# Design review of a minibinder against a FlgN family protein

The binder covers a mostly helical surface on a FlgN family protein from Geovibrionaceae. A tryptophan and several leucines and valines form a hydrophobic patch there, with polar side chains among them and arginines and lysines nearby. The binder has 82 residues and meets this surface with three helices.

Target sequence: MELVKDLIDILKSQEKLYQEMKHILECETECVVTWDANKTIELVKKKDTLAYKEKILDEAFRTGLKKIEKELGVEKLRVQDVPEEFAGEYHSELTEIRLKLITVVKEVARLNDSLKILYKTNMSLIEGVFGRLGLAGKNTYGINKGYGKGKTSTISKTG

Starting binder sequence: MSIFEELREKLKEEKEEIKEEAIEKIKEFAPEDEYDQELLYAQVENFIKFLEDISPETLEQLGKNAKVFKYKIDYYDDYFDF

Modelled complex:
């Protein structure tokens, strides 16, 4: 029976992807703290790619787990509920990769929480400075429209 | 004249007031985690330096990032919930 081996392979792929996500979030944190706007957007694009891949792996994981549910005649099976007798020689490896995955997912969630604070602070600081300058100050998104352009004067040839 | 000339003049005249106002704003978020607190203070120090060297291109990109932030952060919360 290779169902447990297939599940382990999916979980290993997920763990590797979350390690990549962790690294990207660490880089993003530094970029947001140092106001590197161009690099921040590059990292967000990489994040989008990883999120798409994770969704595909999650679907594969749920399909793999459902196959084991059918074989065992149970419902709502979790990885930790896979019987040791059913997993056989793969039980130890399954347990180990589950714990590794949980650990890195928690680290990613923590980094994401920190980033939420940093981005909100980012917006607040920008809003504060433009409010002090008296520019279109009620519209926090107006800074991306180039409101700093001076009046255009084409007096001689206006048509 | 330009928004950038106004910003630079205000920064020269009111640098300490702008920094103090920025510090008061990060206190509104009041994270209890010391690491997050350190990040916010570093963010303020770097903000002042960023304003001194800001360009039209950088400001435009920052505005784009603000739009992406609101959309992307909310979207990703569901992906990483185990």
């Amino acid at each position: 029976m290779e169902l447990v081996k297939d599940l382990i392979d999916i979980l290993k792929s997920q763990e590797k992807l979350y390690q990549e996500m962790k690294h990207i979030l660490e880089c993003e944190t530094e970029c947001v703290v140092t106001w590197d706007a161009n690099k921040t957007i590059e990292l967000v694009k990489k994040k989008d790619t990883l999120a798409y891949k994770e969704k595909i792996l999650d679907e594969a994981f749920r399909t793999g787990l459902k196959k084991i549910e059918k074989e065992l005649g149970v419902e709502k099976l979790r990885v930790q509920d896979v019987p040791e007798e059913f997993a056989g020689e793969y039980h130890s490896e399954l347990t180990e990769i589950r714990l590794k995955l949980i650990t890195v997912v928690k680290e990613v969630a923590r980094l994401n929480d920190s980033l939420k604070i940093l981005y909100k602070t980012n917006m607040s600081l920008i809003e504060g400075v433009f409010g002090r300058l008296g520019l279109a100050g009620k519209n926090t998104y107006g800074i991306n429209k180039g409101y700093g352009k001076g009046k255009t004067s084409t007096i001689s040839k206006t048509g | 004249m330009s928004i950038f000339e106004e910003l630079r003049e205000k920064l020269k005249e009111e640098k300490e007031e702008i920094k103090e106002e920025a510090i008061e704003k990060i206190k509104e978020f009041a994270p209890e985690d010391e690491y997050d607190q350190e990040l916010l203070y570093a963010q303020v120090e770097n903000f002042i330096k960023f304003l001194e060297d800001i360009s039209p291109e950088t400001l435009e990109q920052l505005g784009k990032n603000a739009k992406v932030f609101k959309y992307k952060i909310d979207y990703y919360d569901d992906y990483f919930d185990f």

All structures and outcomes are computed rather than measured, each effect coming from a comparison of predicted interfaces. Every candidate is made from, and compared with, the working design, meaning the best so far. Residues belong to the binder unless marked as the target's.

1. Taken together, I18L, A42G, L59D and Y79F are predicted to disfavor binding strongly. Leu59 on helix 3 lies against target Phe130, whereas Asp59 meets target Tyr141 instead. Phe79 trades target Lys55 for target Tyr18 and Met21, and the binder shifts. Positions 18 and 42 keep their contacts. A charge beside a hydrophobic patch and a helix-weakening glycine are both plausible costs, but neither is isolated.

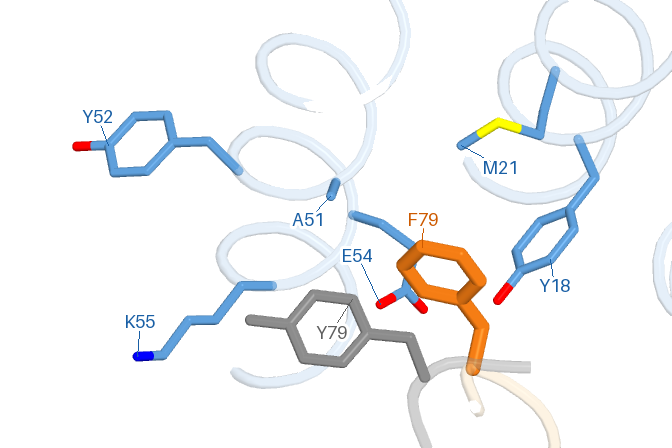
Y79F beside target Tyr18, Met21, Ala51 and Lys55, with the old side chain gray, the new one orange and target residues blue. In every panel, a dashed line is a polar contact in that particular model; only those that persist from model to model count as bonds in the text.

2. The F47L variant is predicted to bind the target worse. Phe47 on helix 2 spans target Trp35, Leu125 and Val129, while the smaller leucine reaches only the first two. The binder shifts, and Phe50 also leaves target Trp35. Thinner packing around that tryptophan may explain the loss in this setting.

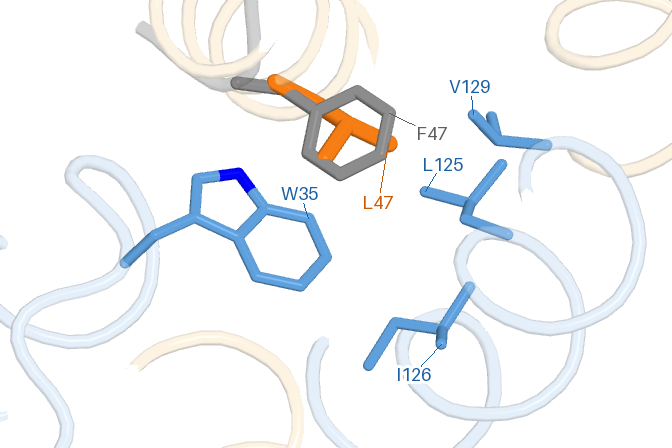
F47L among target Trp35, Leu125, Ile126 and Val129.

3. The next candidate carries V44T, F47W, V68L and K72E. Predicted affinity worsens. Trp47 adds target Ile126, but Thr44 makes no lasting contact and Leu68 largely gives up valine's hold on target Ile41 and Val44. Lys72 pairs with target Asp48; Glu72 pairs with target Lys47 instead, but sits near that acid, which probably repels it. The binder moves, and Asp77 loses its salt bridge to target Lys116.

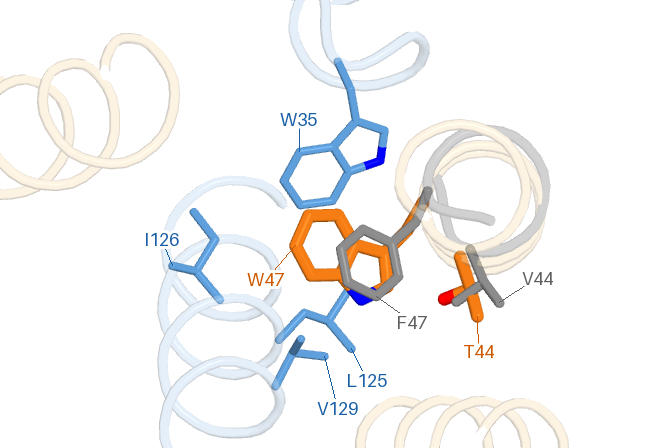
F47W and V44T near target Trp35, Leu125, Ile126 and Val129.

4. The F69S variant's modelled grip on the target is tighter than before. Phe69 on helix 3 rests against target Tyr119, Lys120 and Met123. Serine lets go of the lysine, keeps the other two and hydrogen-bonds to target Asn122. The binder resettles, with Lys64 bonding to target Asn38 and Lys72 losing its salt bridge to target Asp48. A small polar side chain may let the helix seat better. This becomes the working design.

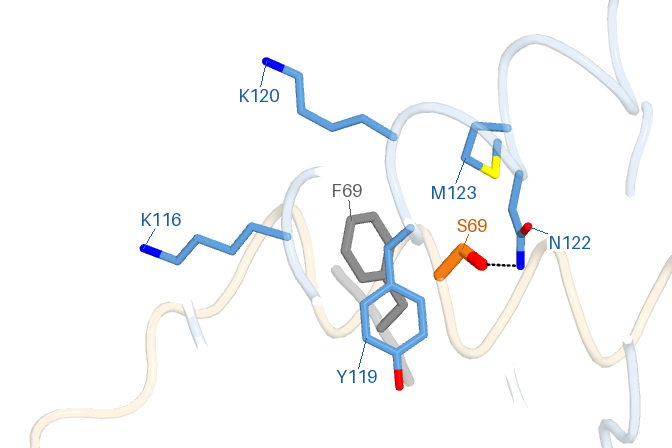
F69S beside target Tyr119, Lys120, Asn122 and Met123.

5. If A22M, F47L, K72M and F82N are applied, binding is expected to go up. Ala22 only grazes target Leu125, while methionine lies against it and target Gly128. Met72 keeps lysine's contacts with target Val44 and Tyr119 without putting a positive charge near target Lys47. Leu47 this time retains all of phenylalanine's partners, and Asn82 gives up a hydrophobic contact patch. Fuller packing and reduced repulsion are likely contributors, though no substitution can be credited alone. All four join the working design.

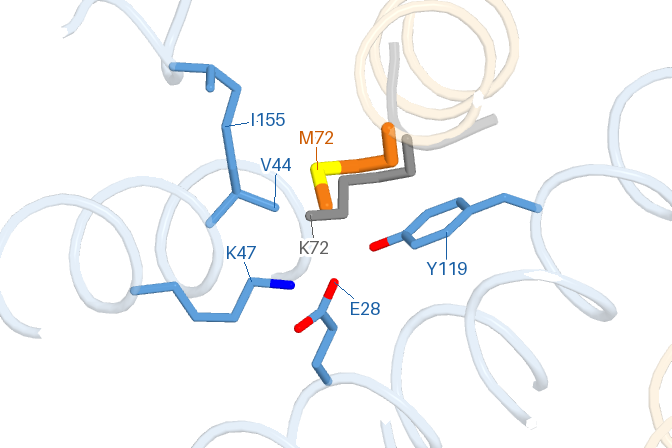
K72M near target Val44, Lys47 and Tyr119.

6. As a group, K10E, E21Q, P31V and N65Q appear binding-neutral in the prediction. Gln21 drops a salt bridge to target Arg132, and Gln65 moves a hydrogen bond from the backbone of target Trp35 to that of target Ala37, also reaching target Ile126. Positions 10 and 31 have little contact either way. Leu47 slips off target Val129, so gains and losses may cancel. The working design is unchanged.

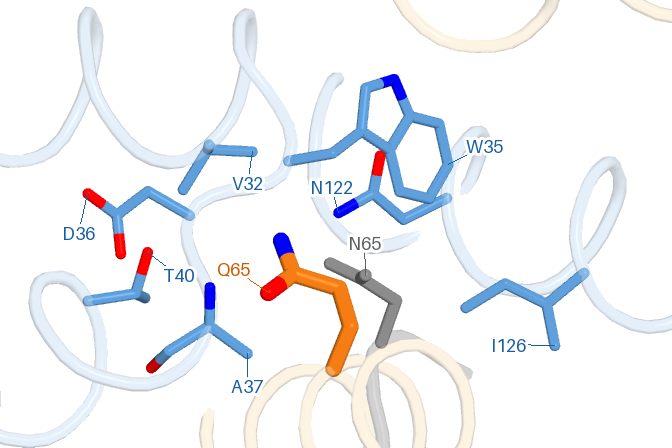
N65Q beside target Trp35, Ala37 and Ile126.

7. The variant with M22F, Q43I, Y71F and D77N is computed to bind worse. Gln43 on helix 2 hydrogen-bonds to target Thr121, Asn122 and the backbone of target Leu118. Isoleucine packs in the same area and keeps the main-chain bond to target Trp35, but its side chain cannot make those bonds. Asn77 loses the salt bridge to target Lys116, and Ser69 its bond to target Asn122. These polar losses probably outweigh Phe22's added contact with target Val129. Position 71 stays off the interface.

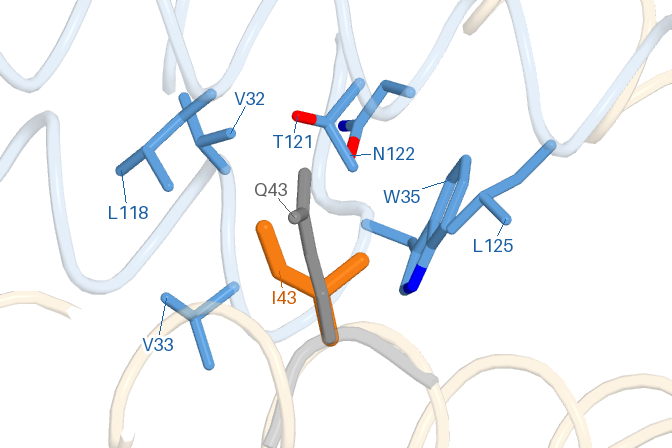
Q43I among target Trp35, Leu118, Thr121 and Asn122.

8. The substitution here is G63R. Predicted affinity is maintained. Gly63 on helix 3 has no lasting contact, and arginine only brushes target Phe130, which suggests a position too peripheral to contribute much. The working design keeps glycine.

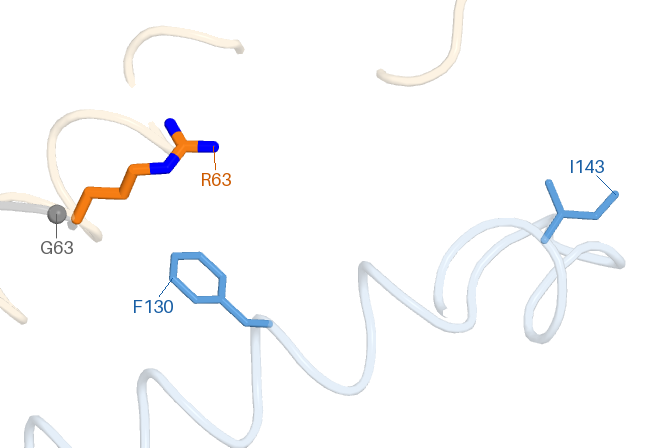
G63R near target Phe130 and Ile143.

9. With F29H, D36H, V68S and Y76Q, the predicted grip is looser than before. His29 abandons phenylalanine's packing against target Lys120, Thr121 and Ser124. His36 keeps a hydrogen bond to target Ser114 but loses the salt bridge to target Arg110, and Ser68 scarcely reaches target Ile41. Gln76 still bonds to target Asn112, yet lacks the ring that covers target Leu115, Lys116 and Tyr119. Each substitution removes something, so the cost may be shared.

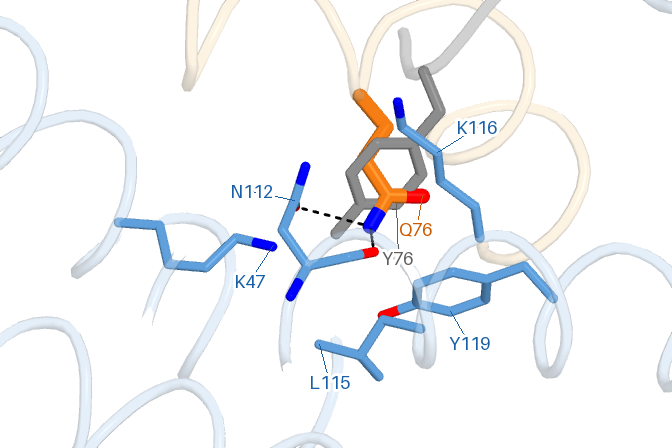
Y76Q beside target Asn112, Leu115, Lys116 and Tyr119.

10. If L47V, I54V, M72Y and D77S are introduced, binding is predicted to fall sharply. The short Val47 keeps target Trp35 but misses target Leu125 and Val129, and Val54 loses a faint contact with target Leu133. Tyr72 bonds to target Asn112, apparently displacing Tyr76 toward target Lys47 and Asp48. Ser77 replaces the salt bridge to target Lys116 with a backbone hydrogen bond. Both the thinner hydrophobic packing and the rearrangement along helix 3 could be responsible.

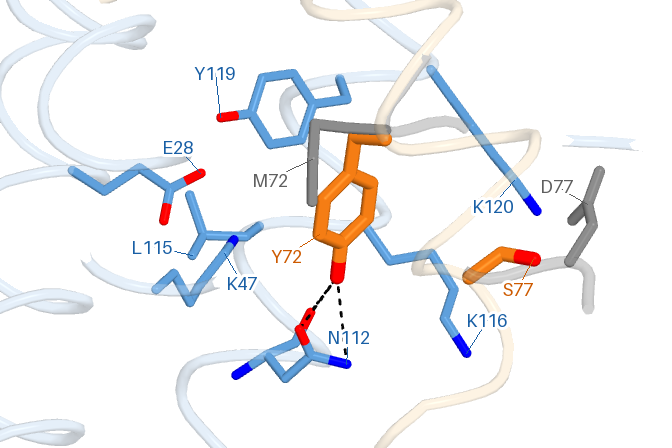
M72Y and D77S near target Lys47, Asn112, Lys116 and Tyr119.

11. Taken on its own, K25L is predicted to be binding-neutral. Lys25 on helix 1 rests on target Gly128 without a salt bridge, and leucine just skims target Ser124 and Gly128. Neither the charge nor this small contact seems to count for much. Lys25 stays.

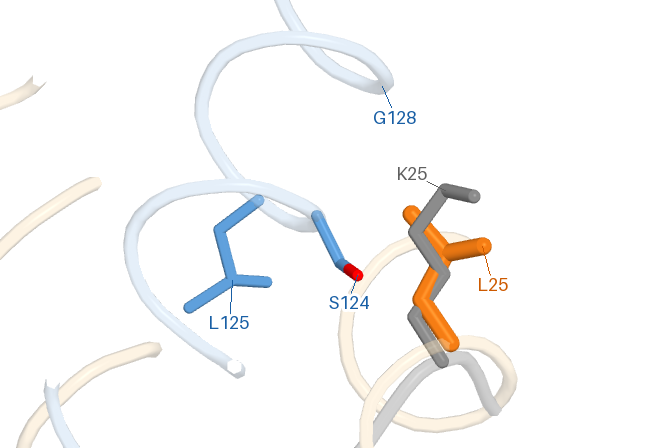
K25L beside target Ser124, Leu125 and Gly128.

12. The Q61Y variant is expected to bind the target worse. Gln61 on helix 3 hardly reaches target Ala37 and Asn38, whereas tyrosine lies against both, bonds to their backbone and also bonds to target Asp36. Elsewhere, Gln43 loses its hydrogen bond to target Thr121, and the binder's Asp36 stops packing against target Ser114. Given the local gains, the contacts do not clearly explain the result.

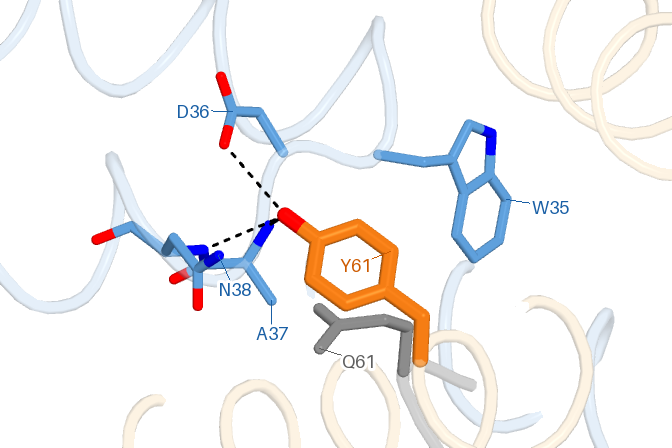
Q61Y near target Trp35, Asp36, Ala37 and Asn38.

13. This candidate carries I18A. Computed affinity holds steady. Isoleucine and alanine both touch target Arg132 from helix 1, so the extra bulk appears unnecessary for that contact. The substitution is not carried forward.

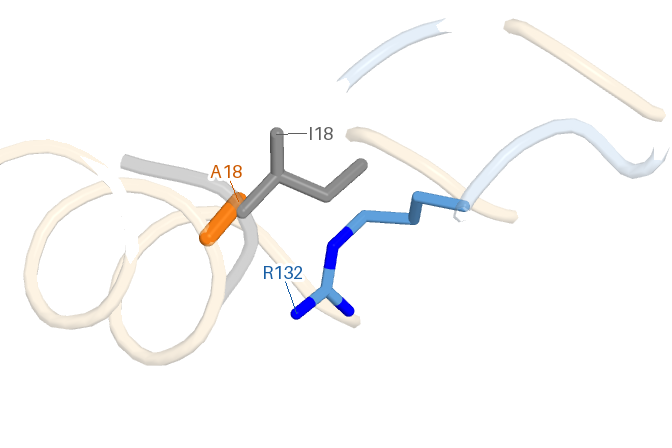
I18A beside target Arg132.

14. With E14R, A42G, L47I and K64R, the modelled grip is far looser. Arg14 turns a salt bridge with target Arg132 into a meeting of like charges. Ile47 misses target Val129, and Arg64 loses lysine's hydrogen bond to target Asn38. Gly42 may loosen helix 2, where neighboring Gln43 loses its backbone bond to target Trp35. Any of these could contribute.

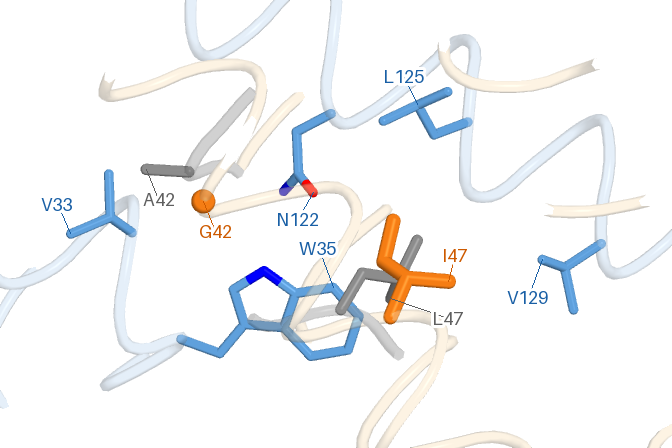
L47I and A42G near target Val33, Trp35, Leu125 and Val129.

15. If E21I, P31V, K67L and F80S are applied, predicted binding stays flat. Ile21 exchanges the salt bridge to target Arg132 for packing against it, and position 31 remains marginal. Leu67 gains a contact with target Ile143, while Ser80 loses one with target Asn112. These contacts may be minor or may offset each other. The working design stands.

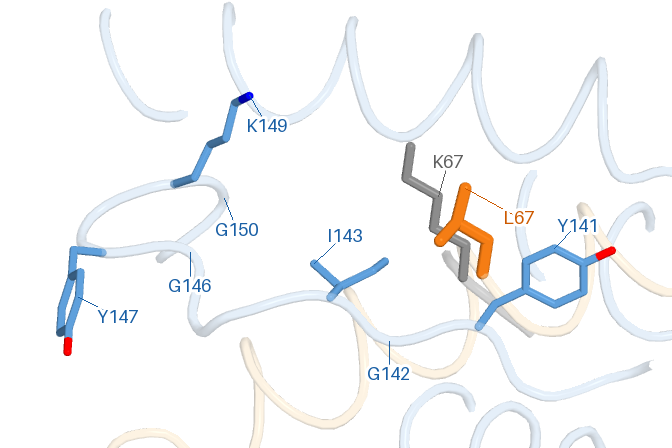
K67L near target Tyr141, Ile143 and Tyr147.

16. In combination, N46T, A66T, I73Y and D81S are predicted to disfavor binding heavily. Thr46 preserves the bond to the backbone of target Val33, and Ser81 loses only a glancing contact. Thr66 leaves target Met123 for target Ile143, while Tyr73 leaves target Tyr119 and picks up target Lys116 and Met123. Helix 3 may fit less well, but the contacts do not account for so large a drop.

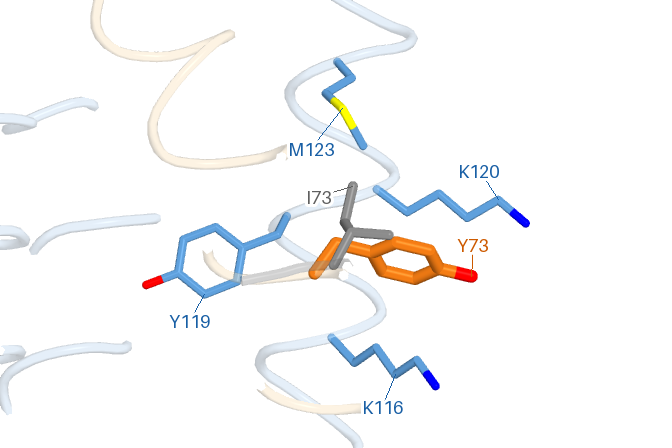
I73Y among target Lys116, Tyr119, Lys120 and Met123.

17. The variant with F4N, K25Y, F50D and I54V is modelled as binding worse. Phe50 lies against target Trp35, which aspartate scarcely reaches. Tyr25 gains packing and a hydrogen bond at target Ser124, but Ile26 leaves target Leu125 and Phe29 leaves target Thr121. Asn4 and Val54 make no lasting contact. Replacing an aromatic ring with a charge beside the tryptophan is a likely cost, though it is not tested alone.

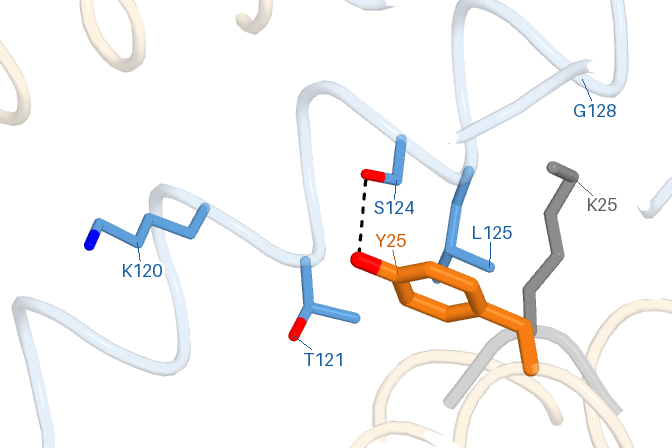
K25Y beside target Thr121, Ser124, Leu125 and Gly128.

18. The substitutions are L7F, E17H, L59I and A66F. Predicted affinity is about the same. Ile59 keeps target Phe130 but not target Leu135. Phe7 adds target Arg132, and Phe66 extends from target Met123 to target Ile126 and Glu127. Positions 17 and 14 both lose their salt bridges to target Arg132, for which the new packing may compensate. None of the substitutions is adopted.

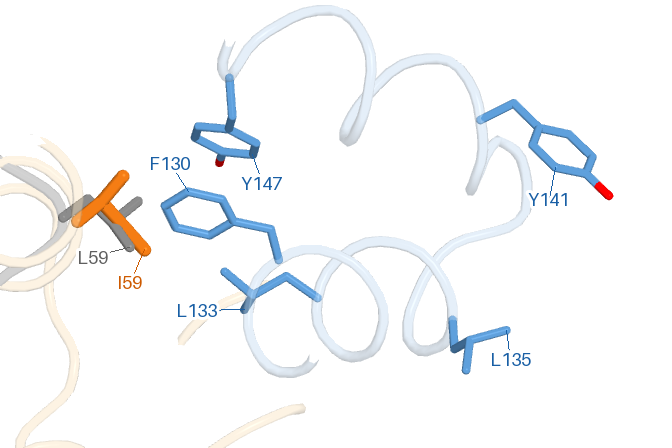
L59I near target Phe130, Leu133 and Leu135.

The best design overall is candidate 5, which carries A22M, F47L, F69S, K72M and F82N. It is predicted to bind far better than the starting design, and its interface is modelled with confidence.

Final binder sequence: MSIFEELREKLKEEKEEIKEEMIEKIKEFAPEDEYDQELLYAQVENLIKFLEDISPETLEQLGKNAKVSKYMIDYYDDYFDN

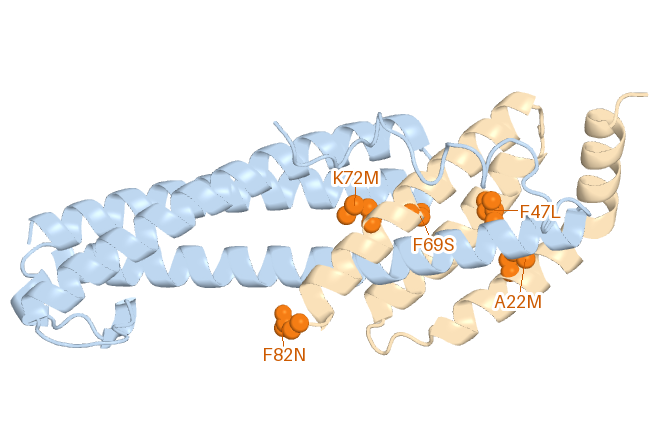
The whole final complex, with the target pale blue, the binder pale orange and the side chains that differ from the start as orange spheres.

The predictions favor hydrophobic cover for target Trp35, Leu125, Val129 and Phe130, supplied by Met22, Leu47, Phe50, Leu59 and Leu62. Position 47 depends on its surroundings: leucine is unfavorable alone in the starting design, yet belongs to the best one. Valine, isoleucine and tryptophan there appear only in poorer candidates, alongside other substitutions.

Beside this patch, they favor hydrogen-bonding partners for target Asn122, namely glutamine at 43 and a small serine at 69. F69S is the only gain traced to a single substitution. Farther along helix 3, the favored arrangement puts uncharged Met72, Ile73 and aromatic Tyr76 against target Tyr119. Acids at 36 and 77 meet target Arg110 and Lys116, and Phe29 covers target Thr121. Individual salt bridges to target Arg132 seem replaceable, and positions 18, 25 and 63 tolerate the single substitutions tried.

The predictions lean against aspartate at 50 or 59, glycine at 42, a positive charge facing target Arg132 and a negative one near target Asp48, although these cautions all come from grouped substitutions. Tyrosine at 61 is disfavored on its own despite its added contacts, so a larger set of contacts does not by itself mean better predicted binding.